Interviewer: The target is an AraC-type arabinose-binding/dimerisation domain-containing protein.

Target sequence: MLCDVQALTGESPDSSAVLWKLAESGRQLDANLIRLPAGEHIATHAEPDLDVLVLVVTGDGVMNTPAEPLPLTAGVLLWLPHGSTRSITAGPGGLAYVTVHRRRPGMQIRRRSDPTP

Starting minibinder sequence: GKSDYIVKILEEEFRIGLKKALKEAGVPFDDKNGLVDFSDFDKAVKEYSKKKKISEREFFYEFLNEEDYEQYKKYSQ

Structure prediction before any mutation:
């Protein structure tokens, strides 16, 4: 067992936080447990190279997409294919969710003179 | 020197969260589509961590990840 996501989400609802991350050695996936306080907003974006699973753990919110807004409630499981555009707004109860995607670095450092990948 | 290096933030959700947090803390951070000079990134990491009284490892846990911190350390020393 890695953690109890319901127990972790019960602990401090007042600020945005990463409550837990998958940190297993040799992992091929990354996962994050994220908490958004009531009314918090993640601006419109896409992940061009990551397919993402989102599982809502607690609270409520809305995911906006070009198609239709998706209500977010506990137990909702979403598939976000790479390149899909979305934003997230936490509702009055706040929102906690788990993301899962393939493992990759969050950043790269390169010499200015090197070609970009 | 540090000015010879650039940083690219690869995950858009990380970049959005990072920029919002730095702006709210009054820490200058002016990336261009996720690209920023390493020296400016390093300065932002240090300034934010100092203002929030957290370690640089805690900064990376919150906004990026542990392997990014290990990479950062190699160039920030």
């Amino acid at each position: 067992m890695l953690c109890d996501v319901q127990a972790l989400t019960g602990e401090s609802p007042d600020s945005s936080a990463v409550l837990w991350k998958l940190a297993e050695s040799g992992r091929q996936l990354d996962a994050n447990l994220i908490r958004l306080p009531a009314g918090e907003h993640i601006a419109t974006h896409a992940e061009p190279d990551l397919d993402v699973l989102v599982l809502v753990v607690t609270g409520d919110g809305v995911m906006n997409t070009p198609a239709e807004p998706l209500p977010l409630t506990a137990g909702v499981l979403l598939w976000l294919p790479h390149g899909s555009t979305r934003s997230i707004t936490a509702g009055p109860g706040g929102l906690a969710y788990v993301t899962v995607h393939r493992r990759r670095p969050g950043m790269q450092i390169r010499r200015r003179s090197d070609p970009t990948p | 020197g540090k000015s010879d290096y650039i940083v690219k933030i690869l995950e858009e959700e990380f970049r959005i969260g990072l920029k919002k947090a730095l702006k709210e803390a009054g820490v200058p951070f002016d990336d261009k589509n996720g690209l920023v000079d390493f020296s400016d990134f390093d300065k932002a990491v240090k300034e934010y961590s100092k203002k929030k009284k957290i370690s640089e490892r805690e900064f990376f846990y919150e906004f990026l990840n542990e392997e990014d911190y290990e990479q950062y350390k190699k160039y920030s020393q």

Designer: The structures are predicted, and every binding outcome is computed from them rather than measured.

Interviewer: How does the binder mutation p.Tyr75Val fare against the target, compared with the start?

Designer: It is predicted to fare worse, so the start remains the running best. Tyr75, in the binder's fourth helix, rests against target Ile109. Valine may be too short to reach it, but the variant cannot be placed reliably, so its contacts are unknown.

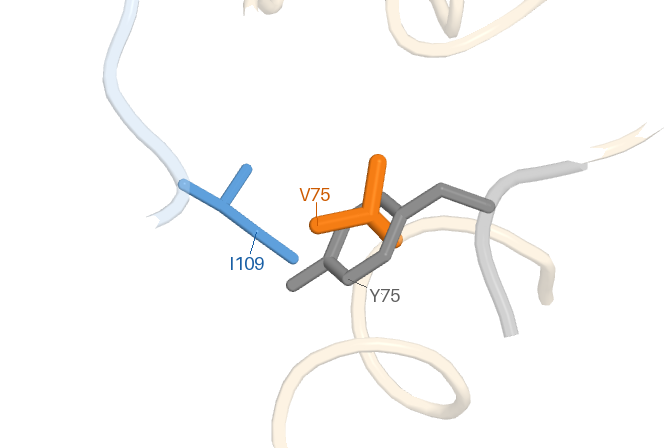
The p.Tyr75Val site with target Ile109, showing the old side chain in gray, the new in orange and the target in blue. Each close-up shows one of several predicted models, with close polar atoms joined by dashes; a bond that most other predictions lack is treated as absent in the text.

Interviewer: In what direction, if any, would p.Asn65Tyr move binding?

Designer: Sharply upward in the prediction, making this the running best. The binder's loop asparagine only grazes the target. Tyrosine lies against target Lys21, Arg27, Asp30, Pro105 and Gly106, and hydrogen-bonds to Asp30 and Asn32. Its broad ring and polar tip probably suit this largely polar patch.

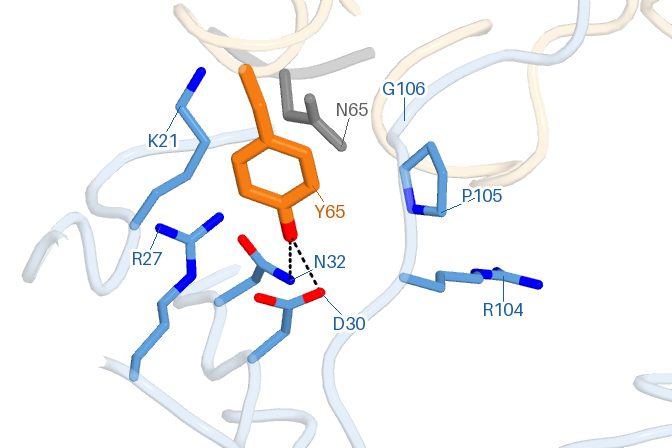
The p.Asn65Tyr site with target Lys21, Asp30, Asn32 and Pro105.

Interviewer: Should p.Lys8Glu + p.Tyr65Ser bind worse than the running best?

Designer: No, predicted binding is about the same, and the pair is not kept. Serine gives up the tyrosine's contacts. Glu8, in the binder's first strand, keeps the backbone bond to target Gln108 and adds a salt bridge to target Arg110. That gain may offset the loss.

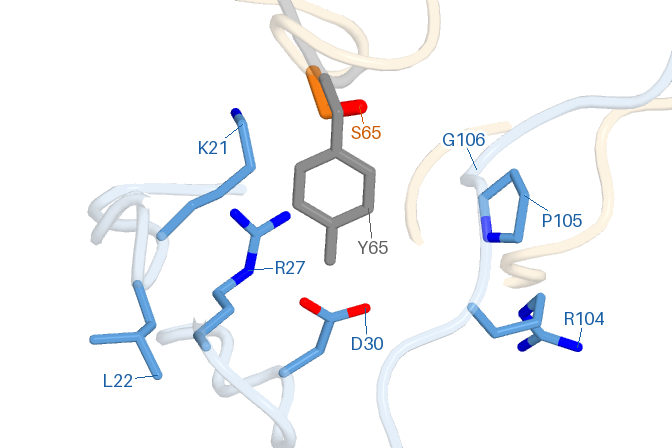
The p.Tyr65Ser site with target Lys21, Arg27, Asp30 and Pro105.

Interviewer: Does p.Asp4Glu + p.Leu10Thr cost us anything in binding?

Designer: Yes, a great deal of predicted binding is lost. Both sit in binder loops. Glu4 adds a salt bridge to target Arg111. Thr10 hydrogen-bonds to the target backbone but loses leucine's packing against target Arg104, Gly106 and Met107. The new polar contacts apparently fail to compensate, though either mutation could be responsible.

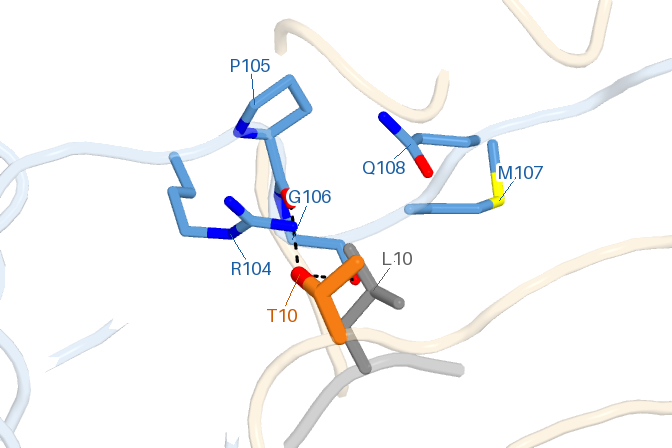
The p.Leu10Thr site with target Arg104 through Gln108.

Interviewer: How does p.Tyr5Asp + p.Glu11Tyr compare with the running best?

Designer: It fares worse in the model. In the binder's first strand, Asp5 loses the tyrosine's contact with target Ile109 and its hydrogen bond to Arg111. Binder Tyr11 lies against target Leu50, His101, Arg104 and Gly106, but gives up a hydrogen bond to His101 and a salt bridge to Arg104. Either set of losses could matter.

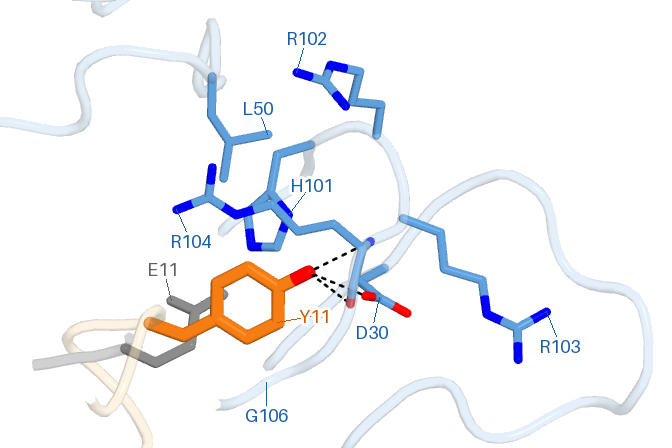
The p.Glu11Tyr site with target Leu50, His101 and Arg104.

Interviewer: Which way, if any, would p.Ile6Val + p.Tyr65Asn move binding?

Designer: Steeply downward, by prediction. Binder Val6 preserves the strand's backbone bond to target Arg110, whereas Asn65 trades all the tyrosine's contacts for a hydrogen bond to the backbone of target Arg104. Since this undoes the earlier gain, the missing tyrosine is the likelier cause.

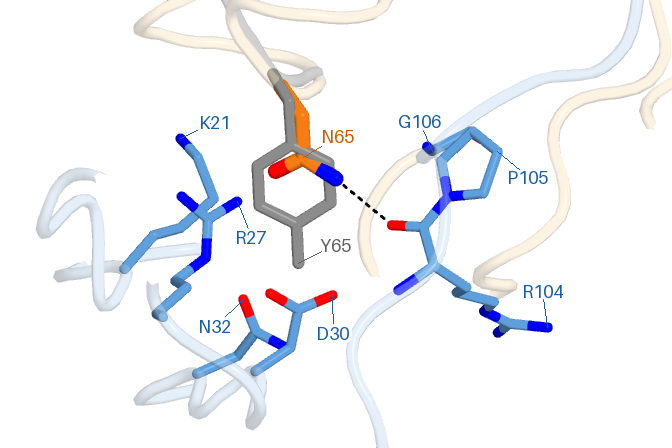
The p.Tyr65Asn site with target Lys21, Asp30, Asn32 and Arg104.

Interviewer: Should we expect p.Leu35Gln to bind worse than the running best?

Designer: No, it is expected to bind about equally, and leucine stays. Leu35, in the binder's second strand, only brushes target Arg110. Glutamine hydrogen-bonds to it, but perhaps gains little over bonding to water.

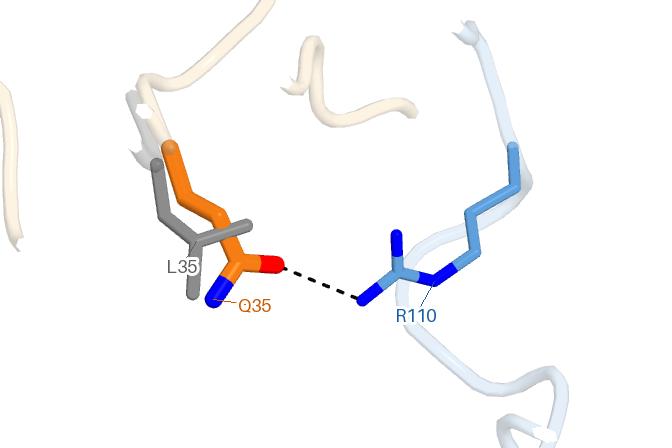
The p.Leu35Gln site with target Arg110.

Interviewer: Is there a binding cost to p.Glu11Asp + p.Tyr61Arg?

Designer: No, it gains predicted binding and becomes the running best. The binder's shorter Asp11 keeps the salt bridge to target Arg104 and loses the bond to His101, but no longer sits near target Asp30, which may ease repulsion. Arg61, in the binder's third helix, retains a backbone bond to target Lys21. Elsewhere, binder Ile16 gains contact with target Ala17. Neither mutation can take the credit alone.

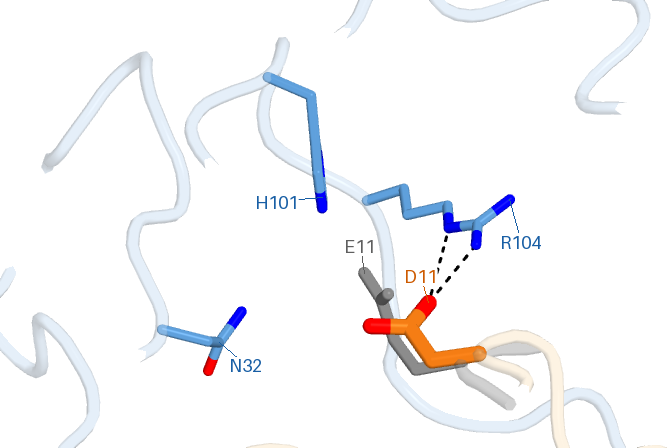
The p.Glu11Asp site with target Asn32, His101 and Arg104.

Interviewer: How does p.Asp11Asn + p.Tyr65Ser fare against that design?

Designer: Far worse, the prediction says. Binder Asn11 reduces the salt bridge with target Arg104 to a hydrogen bond, and Ser65 hardly reaches the target. Binder Glu13 also leaves target Ile42 and Tyr97 for Asn32. Losing the ring plausibly hurts more here than in the earlier serine step, where a new salt bridge accompanies it.

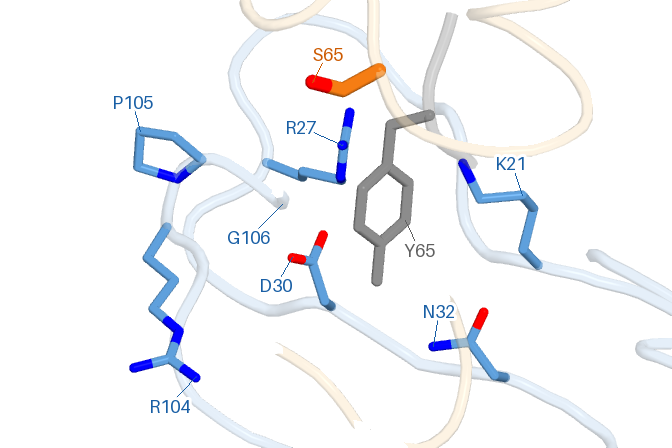
The p.Tyr65Ser site with target Lys21, Arg27, Asp30 and Asn32.

Interviewer: In what direction, if any, does p.Leu10Thr + p.Glu62Tyr take binding?

Designer: Downward, as modelled. Binder Thr10 keeps leucine's partners this time and adds hydrogen bonds. Tyr62, in the binder's third helix, loses a backbone bond to target Ser16, and neighboring Phe63 comes away from target Ser15 and Ser16. That loosening may contribute, although threonine could also fit less well.

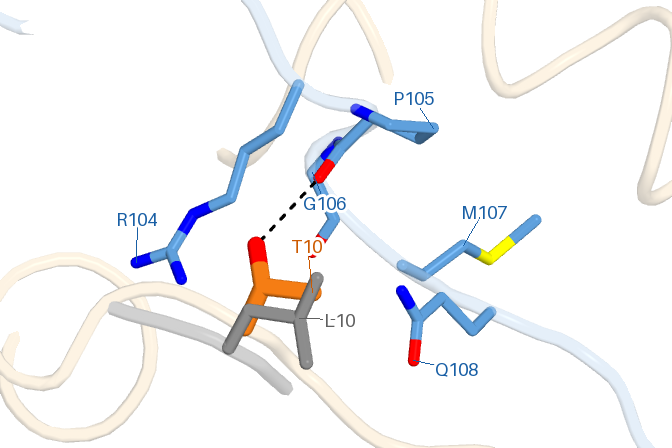
The p.Leu10Thr site with target Arg104, Gly106, Met107 and Gln108.

Interviewer: Would p.Phe41Asp + p.Glu67Asp bind worse than the running best?

Designer: Yes, far worse in the prediction. Phe41, in the binder's second helix, presses against target Met107, while aspartate finds no lasting contact. Binder Asp67 keeps the salt bridges to target Arg27 and Arg103. I therefore suspect the exchange of a hydrophobic ring for a charge, especially as binder Phe38 also loses target Ile109.

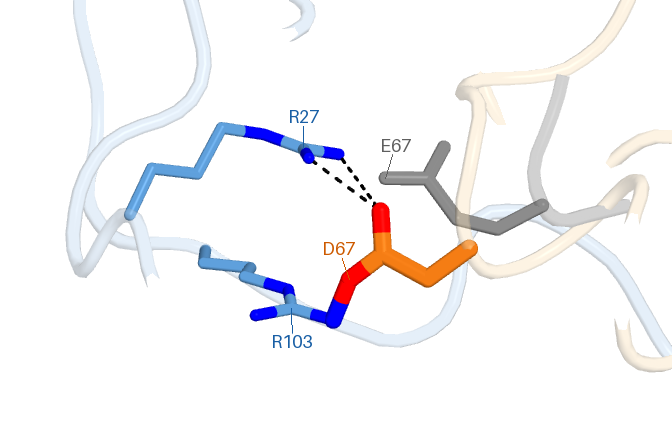
The p.Glu67Asp site with target Arg27 and Arg103.

Interviewer: Does p.Lys8Leu + p.Asp37Tyr cost any binding?

Designer: Yes, the computed loss is large, and the binder shifts on the target. Its Leu8 touches target Met107 but loses the backbone bond to Gln108. Tyr37, in the binder's second strand, cannot keep aspartate's salt bridge to target Arg112. Target Arg110 now pairs with binder Tyr5 instead of Ile6, suggesting that the strand slips out of register.

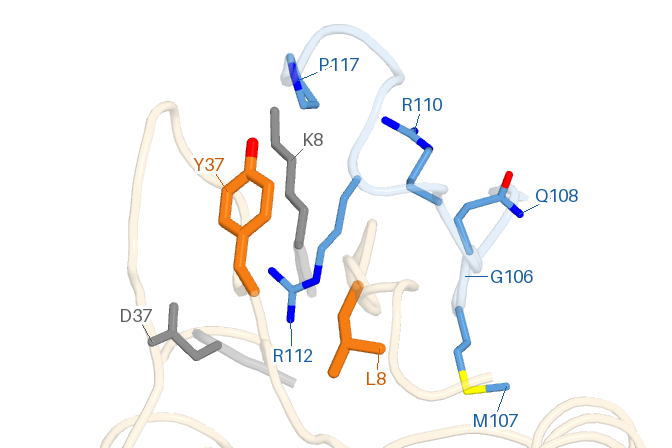
The p.Lys8Leu + p.Asp37Tyr sites with target Met107, Gln108, Arg110 and Arg112.

Interviewer: How does p.Leu64Lys + p.Glu67Ile fare?

Designer: It is predicted to fare much worse, again with the binder repositioned. Its loop residue Leu64 lies against target Gly106 and Met107; lysine loses Met107 and brings a positive charge near target Arg103. Ile67, in the binder's fourth helix, touches target Pro105 but forfeits the salt bridges to Arg27 and Arg103. Both changes seem poorly suited to this basic patch.

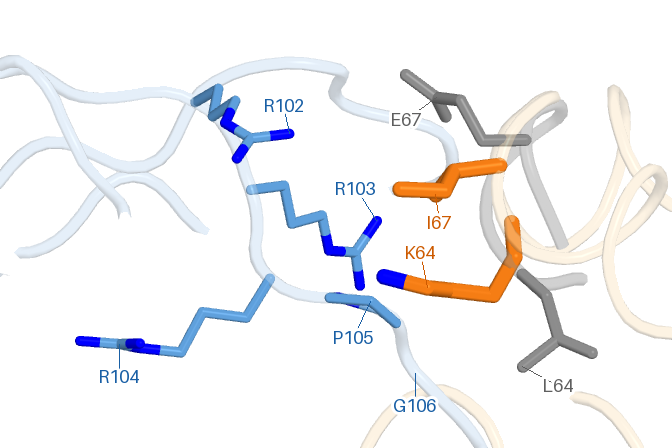
The p.Leu64Lys + p.Glu67Ile sites with target Arg103, Pro105 and Gly106, the old binder overlaid on the new pose.

Interviewer: Where, if anywhere, would p.Asp11Asn + p.Glu12Pro move binding?

Designer: Upward in the model, and both mutations are carried forward. Binder Asn11 loses the salt bridge to target Arg104 but removes a like charge near target Glu47. Pro12 touches target Ile42 and His45, as the glutamate does, and may steady the start of the binder's first helix. The contacts alone do not clearly explain the gain.

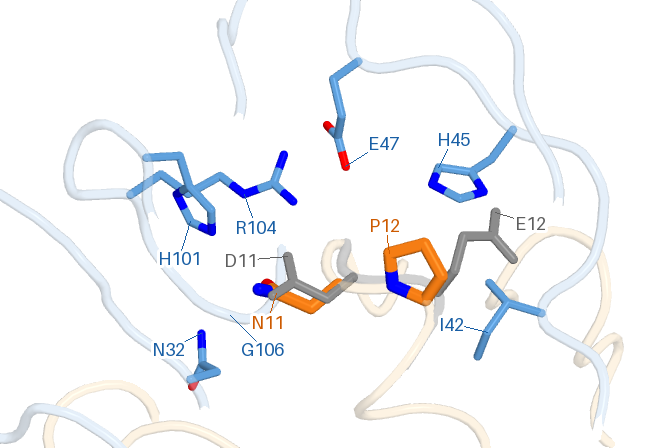
The p.Asp11Asn + p.Glu12Pro sites with target Ile42, His45, Glu47 and Arg104.

Interviewer: Should p.Asp37Ala + p.Asp68Leu bind worse than this running best?

Designer: Yes, predicted binding is worse. Binder Ala37 loses the salt bridge to target Arg112. Leu68, in the binder's fourth helix, still meets target Gly106 and Met107, but lacks aspartate's hydrogen bond to the Gly106 backbone. Each mutation removes a polar anchor, so both may contribute.

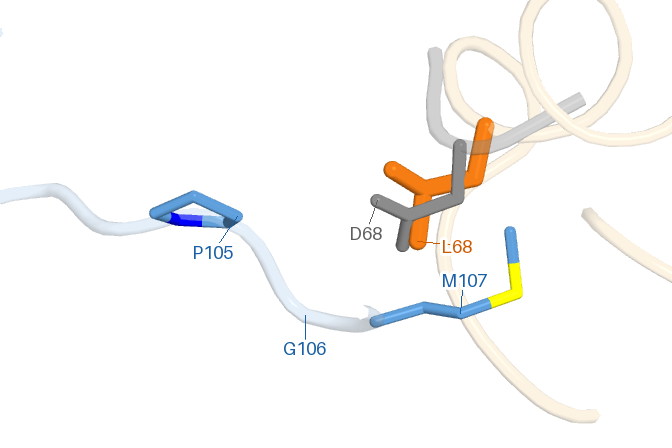
The p.Asp68Leu site with target Pro105, Gly106 and Met107.

Interviewer: Do we give up any binding with p.Lys8Glu + p.Leu10Thr?

Designer: Yes, modelled binding falls. Binder Glu8 keeps its backbone bond to target Gln108 but forms no salt bridge here. Binder Thr10 adds hydrogen bonds and loses contact with Gln108. Every variant with this threonine falls behind, which suggests leucine fits better, though that mutation never appears alone.

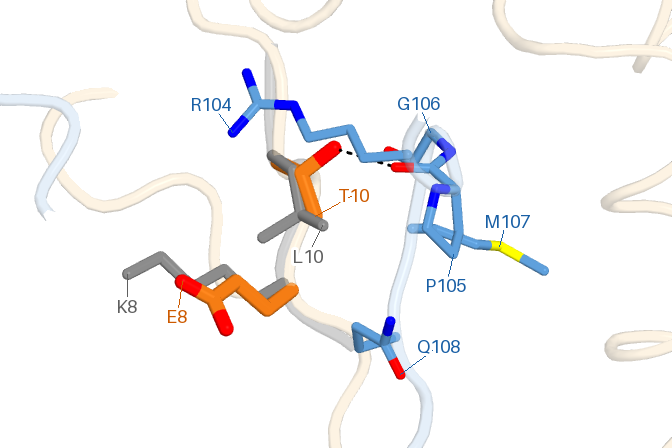
The p.Lys8Glu + p.Leu10Thr sites with target Arg104 through Gln108.

Interviewer: Which design comes out best overall?

Designer: The one carrying p.Glu11Asn + p.Glu12Pro + p.Tyr61Arg + p.Asn65Tyr relative to the start. It is predicted to bind far better than the start, with a confidently modelled interface.

Final sequence: GKSDYIVKILNPEFRIGLKKALKEAGVPFDDKNGLVDFSDFDKAVKEYSKKKKISEREFFREFLYEEDYEQYKKYSQ

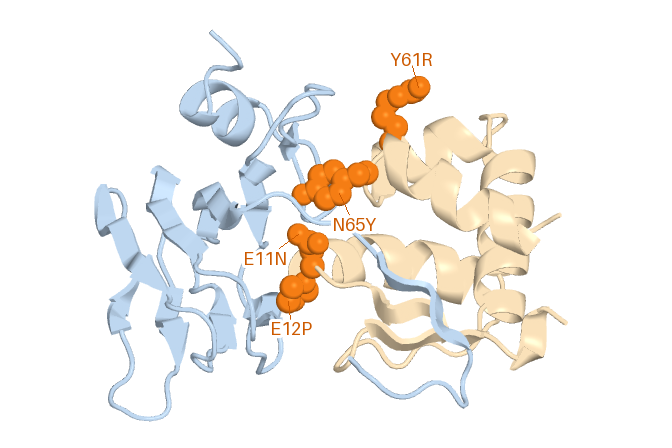
The final complex, with the target in pale blue, the binder in pale orange and side chains that differ from the start as orange spheres.

Interviewer: What does this target want from a binder?

Designer: The predictions favor a close fit along target Arg104 through Arg112. Binder positions 4, 6, 8 and 10 pair with that stretch through their backbones. Hydrophobic side chains cover its nonpolar residues: binder Val7, Leu10, Phe41, Phe60 and Leu64 around target Met107, and binder Tyr5, Phe38 and Tyr75 around target Ile109.

The clearest single gain is tyrosine at binder position 65, which offers both a ring to pack and a hydroxyl to reach target Asn32. Acidic residues appear favored at binder positions 37 and 67, facing target arginines, and at 68, facing the target backbone. Binder Asn11 with Pro12 is favored as a pair, and Arg61 likewise has support only in combination.

The predictions argue against shrinking the hydrophobic anchors or making them polar, removing those acidic residues, or putting a positive charge beside target Arg103, though most of that evidence comes from paired mutations. An added hydrogen bond or salt bridge is no assurance of better predicted binding, particularly when packing is lost along with it.